# Tuning a helical minibinder against a LysR family regulator

The target is a DNA-binding transcriptional regulator of the LysR family from Variovorax paradoxus, possibly just one domain of it. The binder has 85 residues.

Target sequence: MNGKGAGVGKQMIEFRHLRYFTAVAEELNFHRASERVYIDPTPLSRTVRDLEERLGVTLFVRNPVAWL

Starting binder: SEEELEREIREAERSFVEEFIRAMRRGDLREFRRAARRFLERYERVLRDYARDPEEARRRLERLRRDIAGLERLFLRFLRLRAAR

The two are predicted to dock like this:
Amino acid sequence: MNGKGAGVGKQMIEFRHLRYFTAVAEELNFHRASERVYIDPTPLSRTVRDLEERLGVTLFVRNPVAWL
Amino acid sequence: SEEELEREIREAERSFVEEFIRAMRRGDLREFRRAARRFLERYERVLRDYARDPEEARRRLERLRRDIAGLERLFLRFLRLRAAR
Repeated sequence: MNGKGAGVGKQMIEFRHLRYFTAVAEELNFHRASERVYIDPTPLSRTVRDLEERLGVTLFVRNPVAWL
Repeated sequence: SEEELEREIREAERSFVEEFIRAMRRGDLREFRRAARRFLERYERVLRDYARDPEEARRRLERLRRDIAGLERLFLRFLRLRAAR
């Protein structure tokens, strides 16, 4: 996995994306997390899901509605 | 210079992200902790060598420490979820 900077379609995981994970895990609420990291809730939810898939992990099961 | 500072920070971040992804996929907390320690040390060196404003440097380092603490909590959550499966 390479850190190639910004690209459309095949996004590389950057350090700011790890902050999204942390925010969602701490707030357990995509709306509150989105305010903390300054991104809309829908793209935040999508980014977190994409990160989970790329990492091969499932971290946010406690609030199924927040996934979609 | 400011350009050199930002370049060195991006390099340190990129290296850490690669190590974090690897540690997470392996479920290896010790690997994560070593990577985080190296990242903090590198980040502190970069700030010492390139930052012009000591207060801003301290704020950036404090923020990084908070970020890493959050990532460790996330890592531990992941390990618990994995063990429950």

The target site is largely hydrophobic: Phe15, Leu18, Phe21 and Leu55 lie in helices, and Ile13, Val57 and Leu59 in loops. The binder meets it mainly with helices 1 and 3, forming salt bridges from Asp67 to target Arg19 and from Arg73 to target Glu26.

Every structure and outcome here comes from a model's prediction and scoring of the interface, not from measurement.

## Val17Asn and Gly70Tyr

Problem: How does the binder fare with asparagine in place of Val17 and tyrosine in place of Gly70?

Solution: Predicted binding is sharply reduced. In helix 1, Val17 originally rests against target Ile13, Glu14 and Phe15, while Gly70 in helix 3 grazes target Thr22 and Glu26. The model cannot place this candidate reliably, so a buried polar group or a crowded ring is only a possible cause.

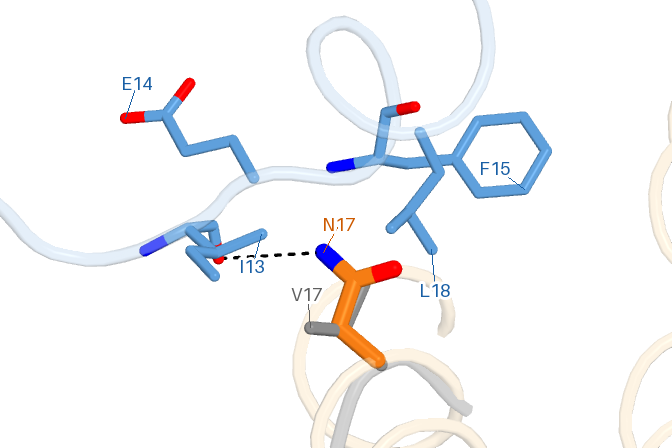
Asparagine (orange) in place of Val17 (gray), with target Ile13, Glu14, Phe15 and Leu18 (blue). Throughout, dashed lines are the polar contacts of just the one model drawn; the text follows the consensus of the predictions, so the two can differ.

## Glu13Asp, Asp67Glu and Leu81Tyr

Problem: What comes of aspartate in place of Glu13, glutamate in place of Asp67 and tyrosine in place of Leu81?

Solution: The candidate is inferior by the score. Both acids still touch target Phe15, the salt bridge to target Arg19 survives, and Tyr81 inherits leucine's contact with target Leu59. The contacts leave the decline unexplained.

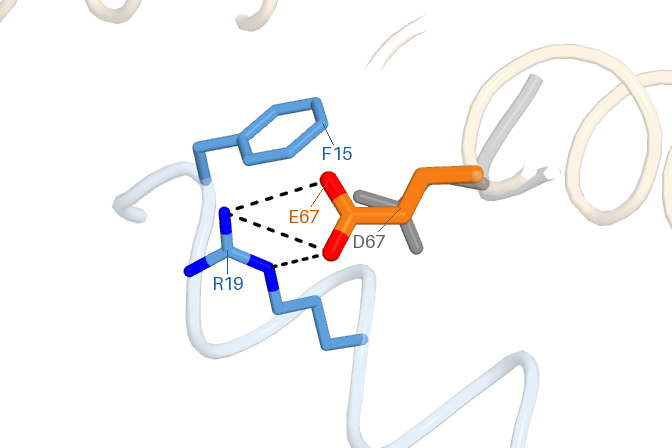
Glutamate in place of Asp67, with target Phe15 and Arg19.

## Phe16Arg and Val17Leu

Problem: How does helix 1 take arginine in place of Phe16 and leucine in place of Val17?

Solution: By the model, this candidate is far less likely to bind. Arg16 gives up phenylalanine's contact with target Phe15. Leu17 additionally reaches target Leu18, but the binder shifts and its Phe20 loses that same residue. Lost aromatic packing and added bulk could both contribute.

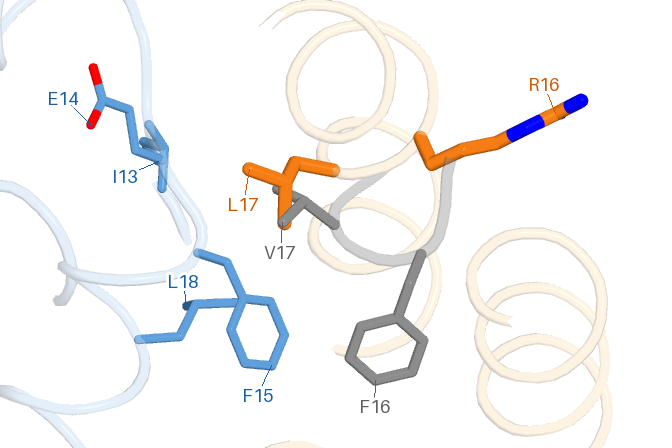
Arginine in place of Phe16 and leucine in place of Val17, with target Ile13, Glu14, Phe15 and Leu18.

## Glu18Gln and Leu74Phe

Problem: What about glutamine in place of Glu18 and phenylalanine in place of Leu74?

Solution: Predicted binding is essentially unchanged, and the starting binder remains the working design. Neither side chain at binder position 18 engages the target steadily. In helix 3, Phe74 keeps target Phe21 and trades target Leu59 for Ala25 and Leu51, apparently an even exchange.

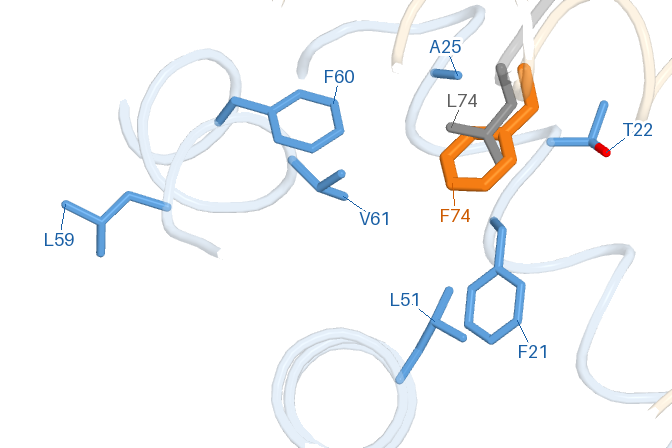
Phenylalanine in place of Leu74, with target Phe21, Ala25, Leu51 and Leu59.

## Met24Ala, Leu74Val and Phe78Ile

Problem: What follows from alanine in place of Met24, valine in place of Leu74 and isoleucine in place of Phe78?

Solution: Predicted binding is improved, and this becomes the working design. Ala24 largely withdraws from target Leu55, which binder Phe20 and Arg25 now lean on, while binder Arg82 hydrogen-bonds to its backbone. Val74 keeps target Phe21 but drops Leu59, and Ile78 still covers target Val57 and Leu59. Smaller side chains may let the helices settle closer, though no single mutation can be credited.

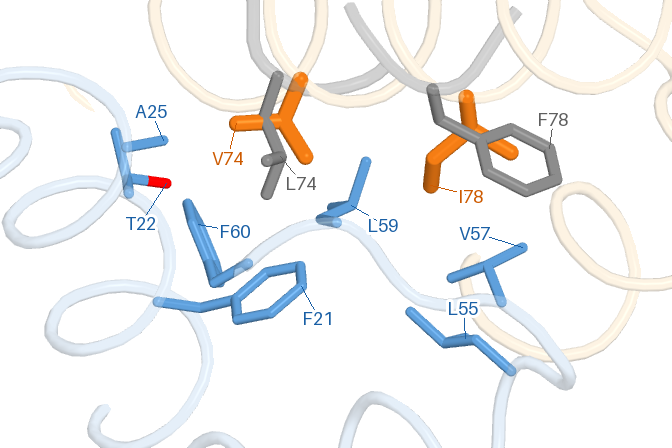
Valine in place of Leu74 and isoleucine in place of Phe78, with target Phe21, Leu55, Val57 and Leu59.

## Val17Arg, Ile21Phe and Arg63Glu

Problem: What happens with arginine in place of Val17, phenylalanine in place of Ile21 and glutamate in place of Arg63?

Solution: The result is far inferior by the score. Arg17 hydrogen-bonds to the backbone of target Ile13 but abandons valine's packing against target Phe15 and Leu18. That loss may outweigh both the new ring's extra contacts and the removal of a positive charge near target Arg19.

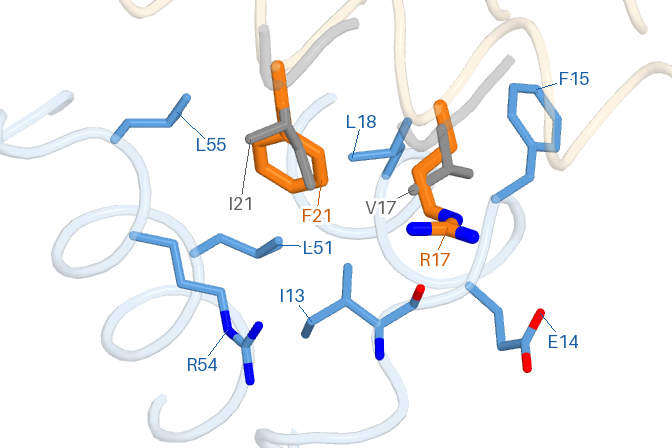
Arginine in place of Val17 and phenylalanine in place of Ile21, with target Ile13, Phe15, Leu18 and Leu55.

## Phe16Ile, Arg63Asp and Leu81Lys

Problem: How do isoleucine in place of Phe16, aspartate in place of Arg63 and lysine in place of Leu81 perform?

Solution: The model finds binding less likely. Ile16 holds target Phe15 but loses Leu18, which the working design's ring reaches. Asp63 has no lasting partner, and Lys81 adds a hydrogen bond to the backbone of target Thr58. Thinner packing from helix 1 is one plausible cause.

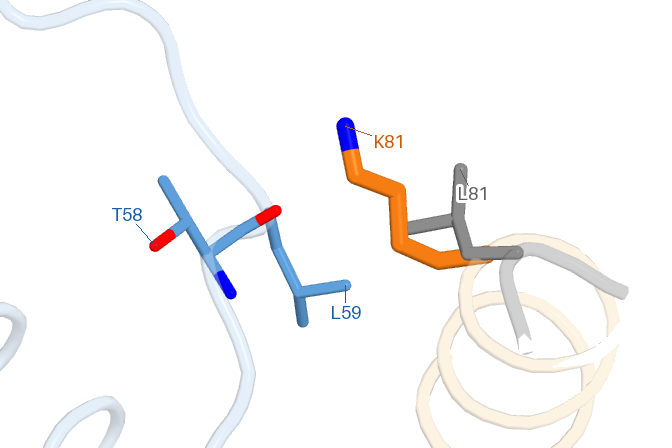
Lysine in place of Leu81, with target Thr58 and Leu59.

## Leu81Ala and Arg82Lys

Problem: Near the end of helix 3, what do alanine in place of Leu81 and lysine in place of Arg82 do?

Solution: This pair is superior by the score and joins the working design. Ala81 only brushes target Leu59, where leucine packs. Lys82 preserves the hydrogen bond to the backbone of target Leu55 and adds contact with target Val57. A slimmer helix end may fit this target loop better.

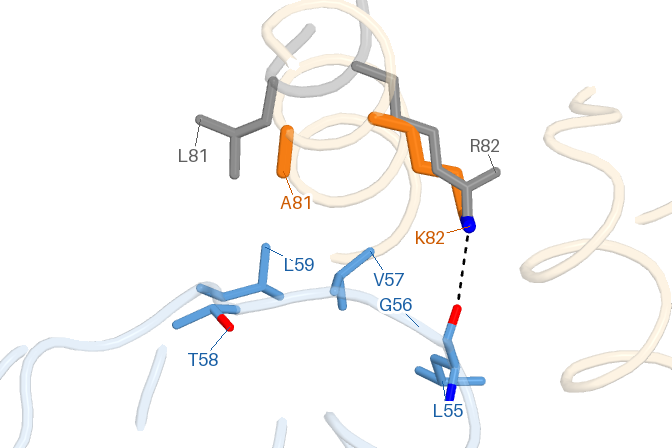
Alanine in place of Leu81 and lysine in place of Arg82, with target Leu55 through Leu59.

## Leu71Gln, Arg77Ile and Arg85Tyr

Problem: What results from glutamine in place of Leu71, isoleucine in place of Arg77 and tyrosine in place of Arg85?

Solution: Predicted binding is reduced. Leu71 lies against target Leu18, and glutamine brings a polar amide to that residue and target Phe15, probably a poor match. Ile77 gains target Leu59 as binder Ile78 loses it, and Tyr85 finds no stable contact.

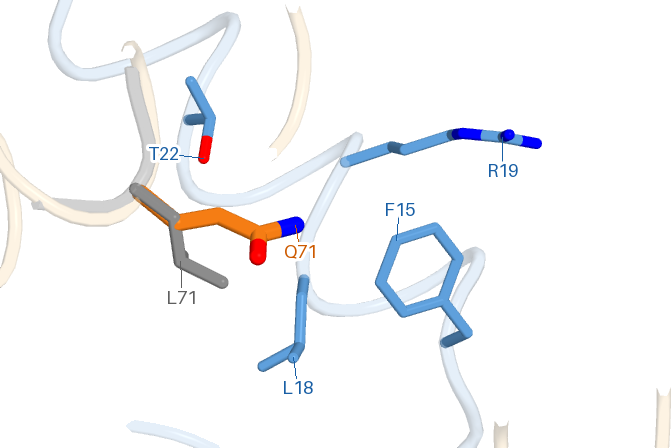
Glutamine in place of Leu71, with target Phe15, Leu18, Arg19 and Thr22.

## Arg25Gln and Arg77Leu

Problem: What is the effect of glutamine in place of Arg25 and leucine in place of Arg77?

Solution: The candidate is about level by the score and is not kept. Gln25 maintains arginine's hydrogen bond to the backbone of target Arg54, though not its packing against target Leu55. Binder position 77 only skims the target either way.

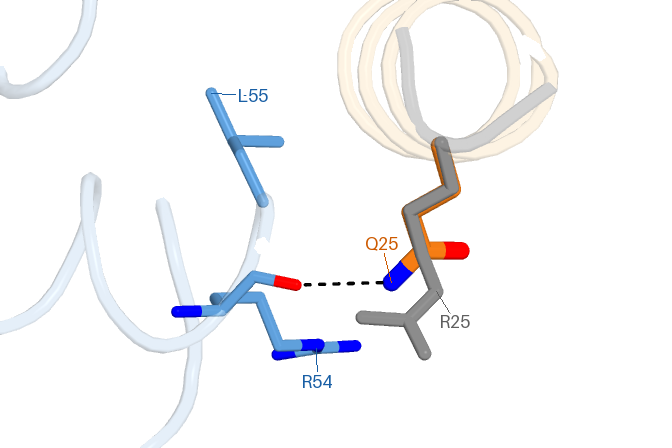
Glutamine in place of Arg25, with target Arg54 and Leu55.

## Glu13Ile, Asp67Tyr and Leu71Gln

Problem: Where do isoleucine in place of Glu13, tyrosine in place of Asp67 and glutamine in place of Leu71 lead?

Solution: Binding becomes much less likely, by the model, and no dependable arrangement emerges. The original residues cover target Phe15 and Leu18, with Asp67 also pairing with target Arg19. Removing that charge while making binder position 71 polar may undermine the patch.

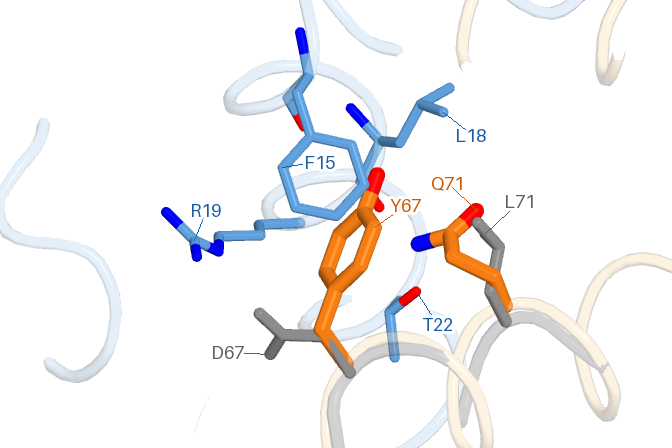
Tyrosine in place of Asp67 and glutamine in place of Leu71, laid onto the earlier design's pose beside target Phe15, Leu18 and Arg19.

## Phe20Ala and Arg85Ile

Problem: How does the design respond to alanine in place of Phe20 and isoleucine in place of Arg85?

Solution: It is inferior by the score. Phe20 spans target Leu18 and Leu55, whereas neither new residue holds a contact. Binder Phe16 also loses target Leu18, suggesting that removing the ring loosens the packing around it.

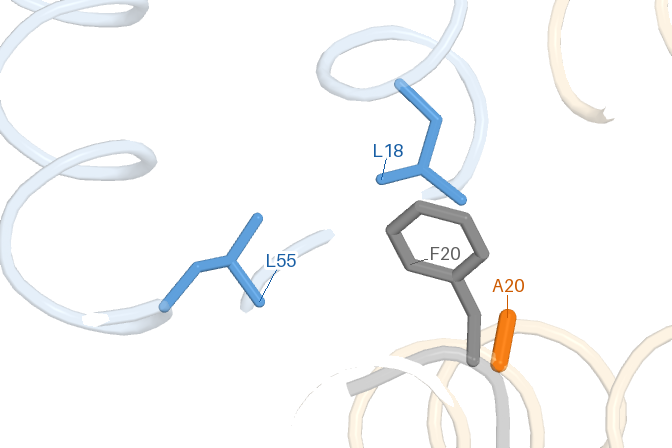
Alanine in place of Phe20, with target Leu18 and Leu55.

## Ile21Tyr and Val74Leu

Problem: What about tyrosine in place of Ile21 and leucine in place of Val74?

Solution: Together they reduce predicted binding. Tyr21 adds target Leu51 to isoleucine's contacts, and Leu74 loses target Thr22. Binder Phe20 and Lys82 both lose their hold on target Leu55, so the extra bulk may disturb the fit.

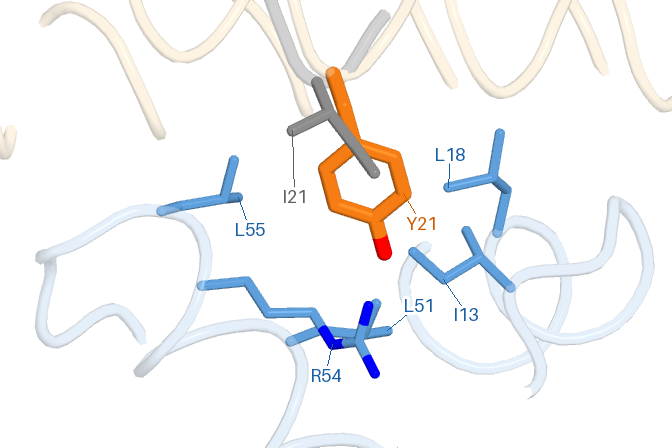
Tyrosine in place of Ile21, with target Ile13, Leu51, Arg54 and Leu55.

## Leu71Tyr and Ile78Leu

Problem: How does helix 3 take tyrosine in place of Leu71 and leucine in place of Ile78?

Solution: Predicted binding is greatly reduced. Tyr71 adds target Phe15 and Leu78 adds target Leu55, but binder Leu64 and Asp67 both come away from Phe15. The tyrosine may displace its neighbours, though its effect is not isolated.

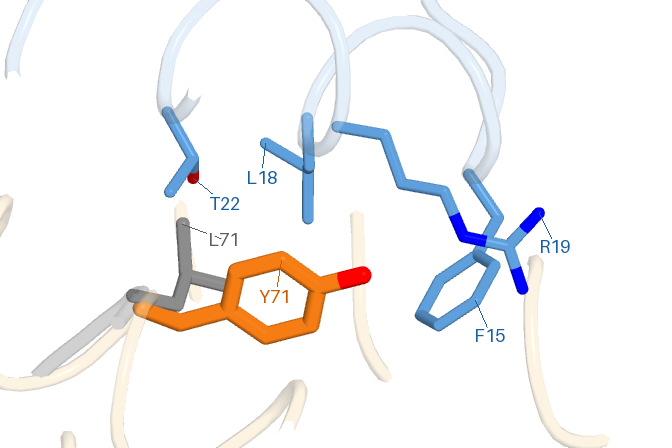
Tyrosine in place of Leu71, with target Phe15, Leu18, Arg19 and Thr22.

## Ile21Leu, Arg25Gln and Ala81Gly

Problem: What comes of leucine in place of Ile21, glutamine in place of Arg25 and glycine in place of Ala81?

Solution: This candidate is less likely to bind, by the model. Leu21 keeps target Ile13 but loses Arg54 and Leu55, Gln25 misses the backbone hydrogen bond, and Gly81 has no steady partner. Helix 1 seems to lose its grip on this side of the site.

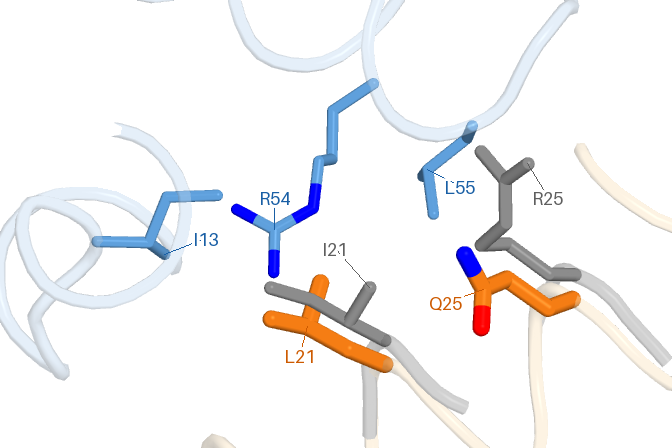
Leucine in place of Ile21 and glutamine in place of Arg25, with target Ile13, Arg54 and Leu55.

## Arg25Gln and Glu56Ala

Problem: What happens with glutamine in place of Arg25 and alanine in place of Glu56?

Solution: Predicted binding stays about the same, so the working design stands. Here Gln25 does bond to the backbone of target Arg54, which may be enough to stand in for arginine. Binder position 56, in helix 3, has no lasting target contact before or after.

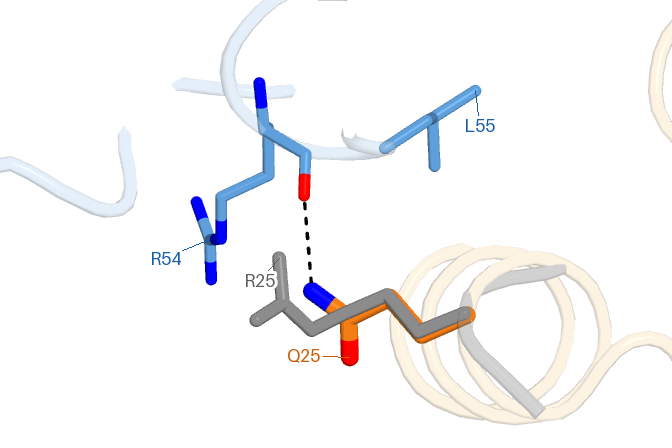
Glutamine in place of Arg25, beside target Arg54 and Leu55.

## Glu13Asp and Phe20Trp

Problem: How do aspartate in place of Glu13 and tryptophan in place of Phe20 fare?

Solution: By the score, they are inferior. Asp13 still meets target Phe15. Trp20 reaches target Phe21 as well as Leu18 and Leu55, but binder Phe16 loses target Leu18, perhaps crowded out by the larger ring.

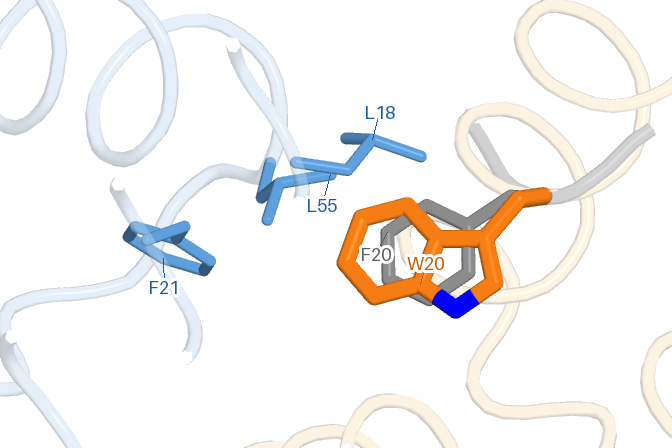
Tryptophan in place of Phe20, with target Leu18, Phe21 and Leu55.

## Ala24Gly and Arg85Gln

Problem: What do glycine in place of Ala24 and glutamine in place of Arg85 do?

Solution: The model rates binding more likely, and both mutations are kept. At the binder's tail, Gln85 turns a glancing contact with target Gly56 into a hydrogen bond to its backbone. Gly24, like alanine, hardly reaches target Leu55, which gains binder Ile78 and loses binder Ile21. Either the new bond or this repacking could be responsible.

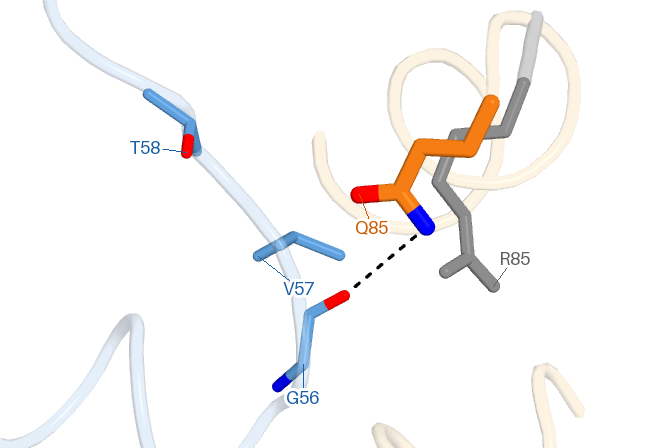
Glutamine in place of Arg85, with target Gly56, Val57 and Thr58.

## What this target wants

That last candidate is the best overall, far superior to the start by the score, with a confidently modelled interface. It carries Gly24, Val74, Ile78, Ala81, Lys82 and Gln85.

Final binder: SEEELEREIREAERSFVEEFIRAGRRGDLREFRRAARRFLERYERVLRDYARDPEEARRRLERLRRDIAGLERVFLRILRAKAAQ

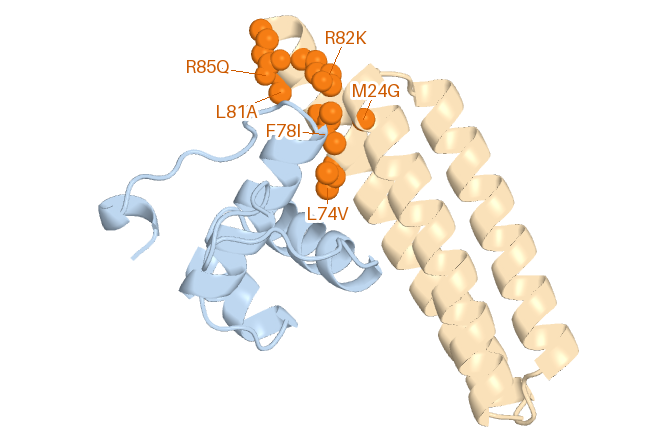
The final complex, with the target pale blue, the binder pale orange and side chains that differ from the start as orange spheres.

The predictions favor a closely fitted hydrophobic core: binder Phe16, Val17, Phe20, Ile21 and Leu71 over target Ile13, Phe15, Leu18 and Leu55. Every candidate that alters this core loses ground, although always alongside other mutations. The pattern argues for phenylalanine at 16 and 20 and the original branched side chains at 17, 21 and 71, and against polar or bulkier replacements, even ones that add contacts.

Around the core, the favored binder keeps the salt bridges from Asp67 to target Arg19 and from Arg73 to target Glu26. It has small residues at 24 and 81, and compact hydrophobic ones at 74 and 78 facing target Phe21 and Leu59. At 25, 82 and 85, the predictions favor hydrogen-bond donors that reach the target backbone from Arg54 to Gly56.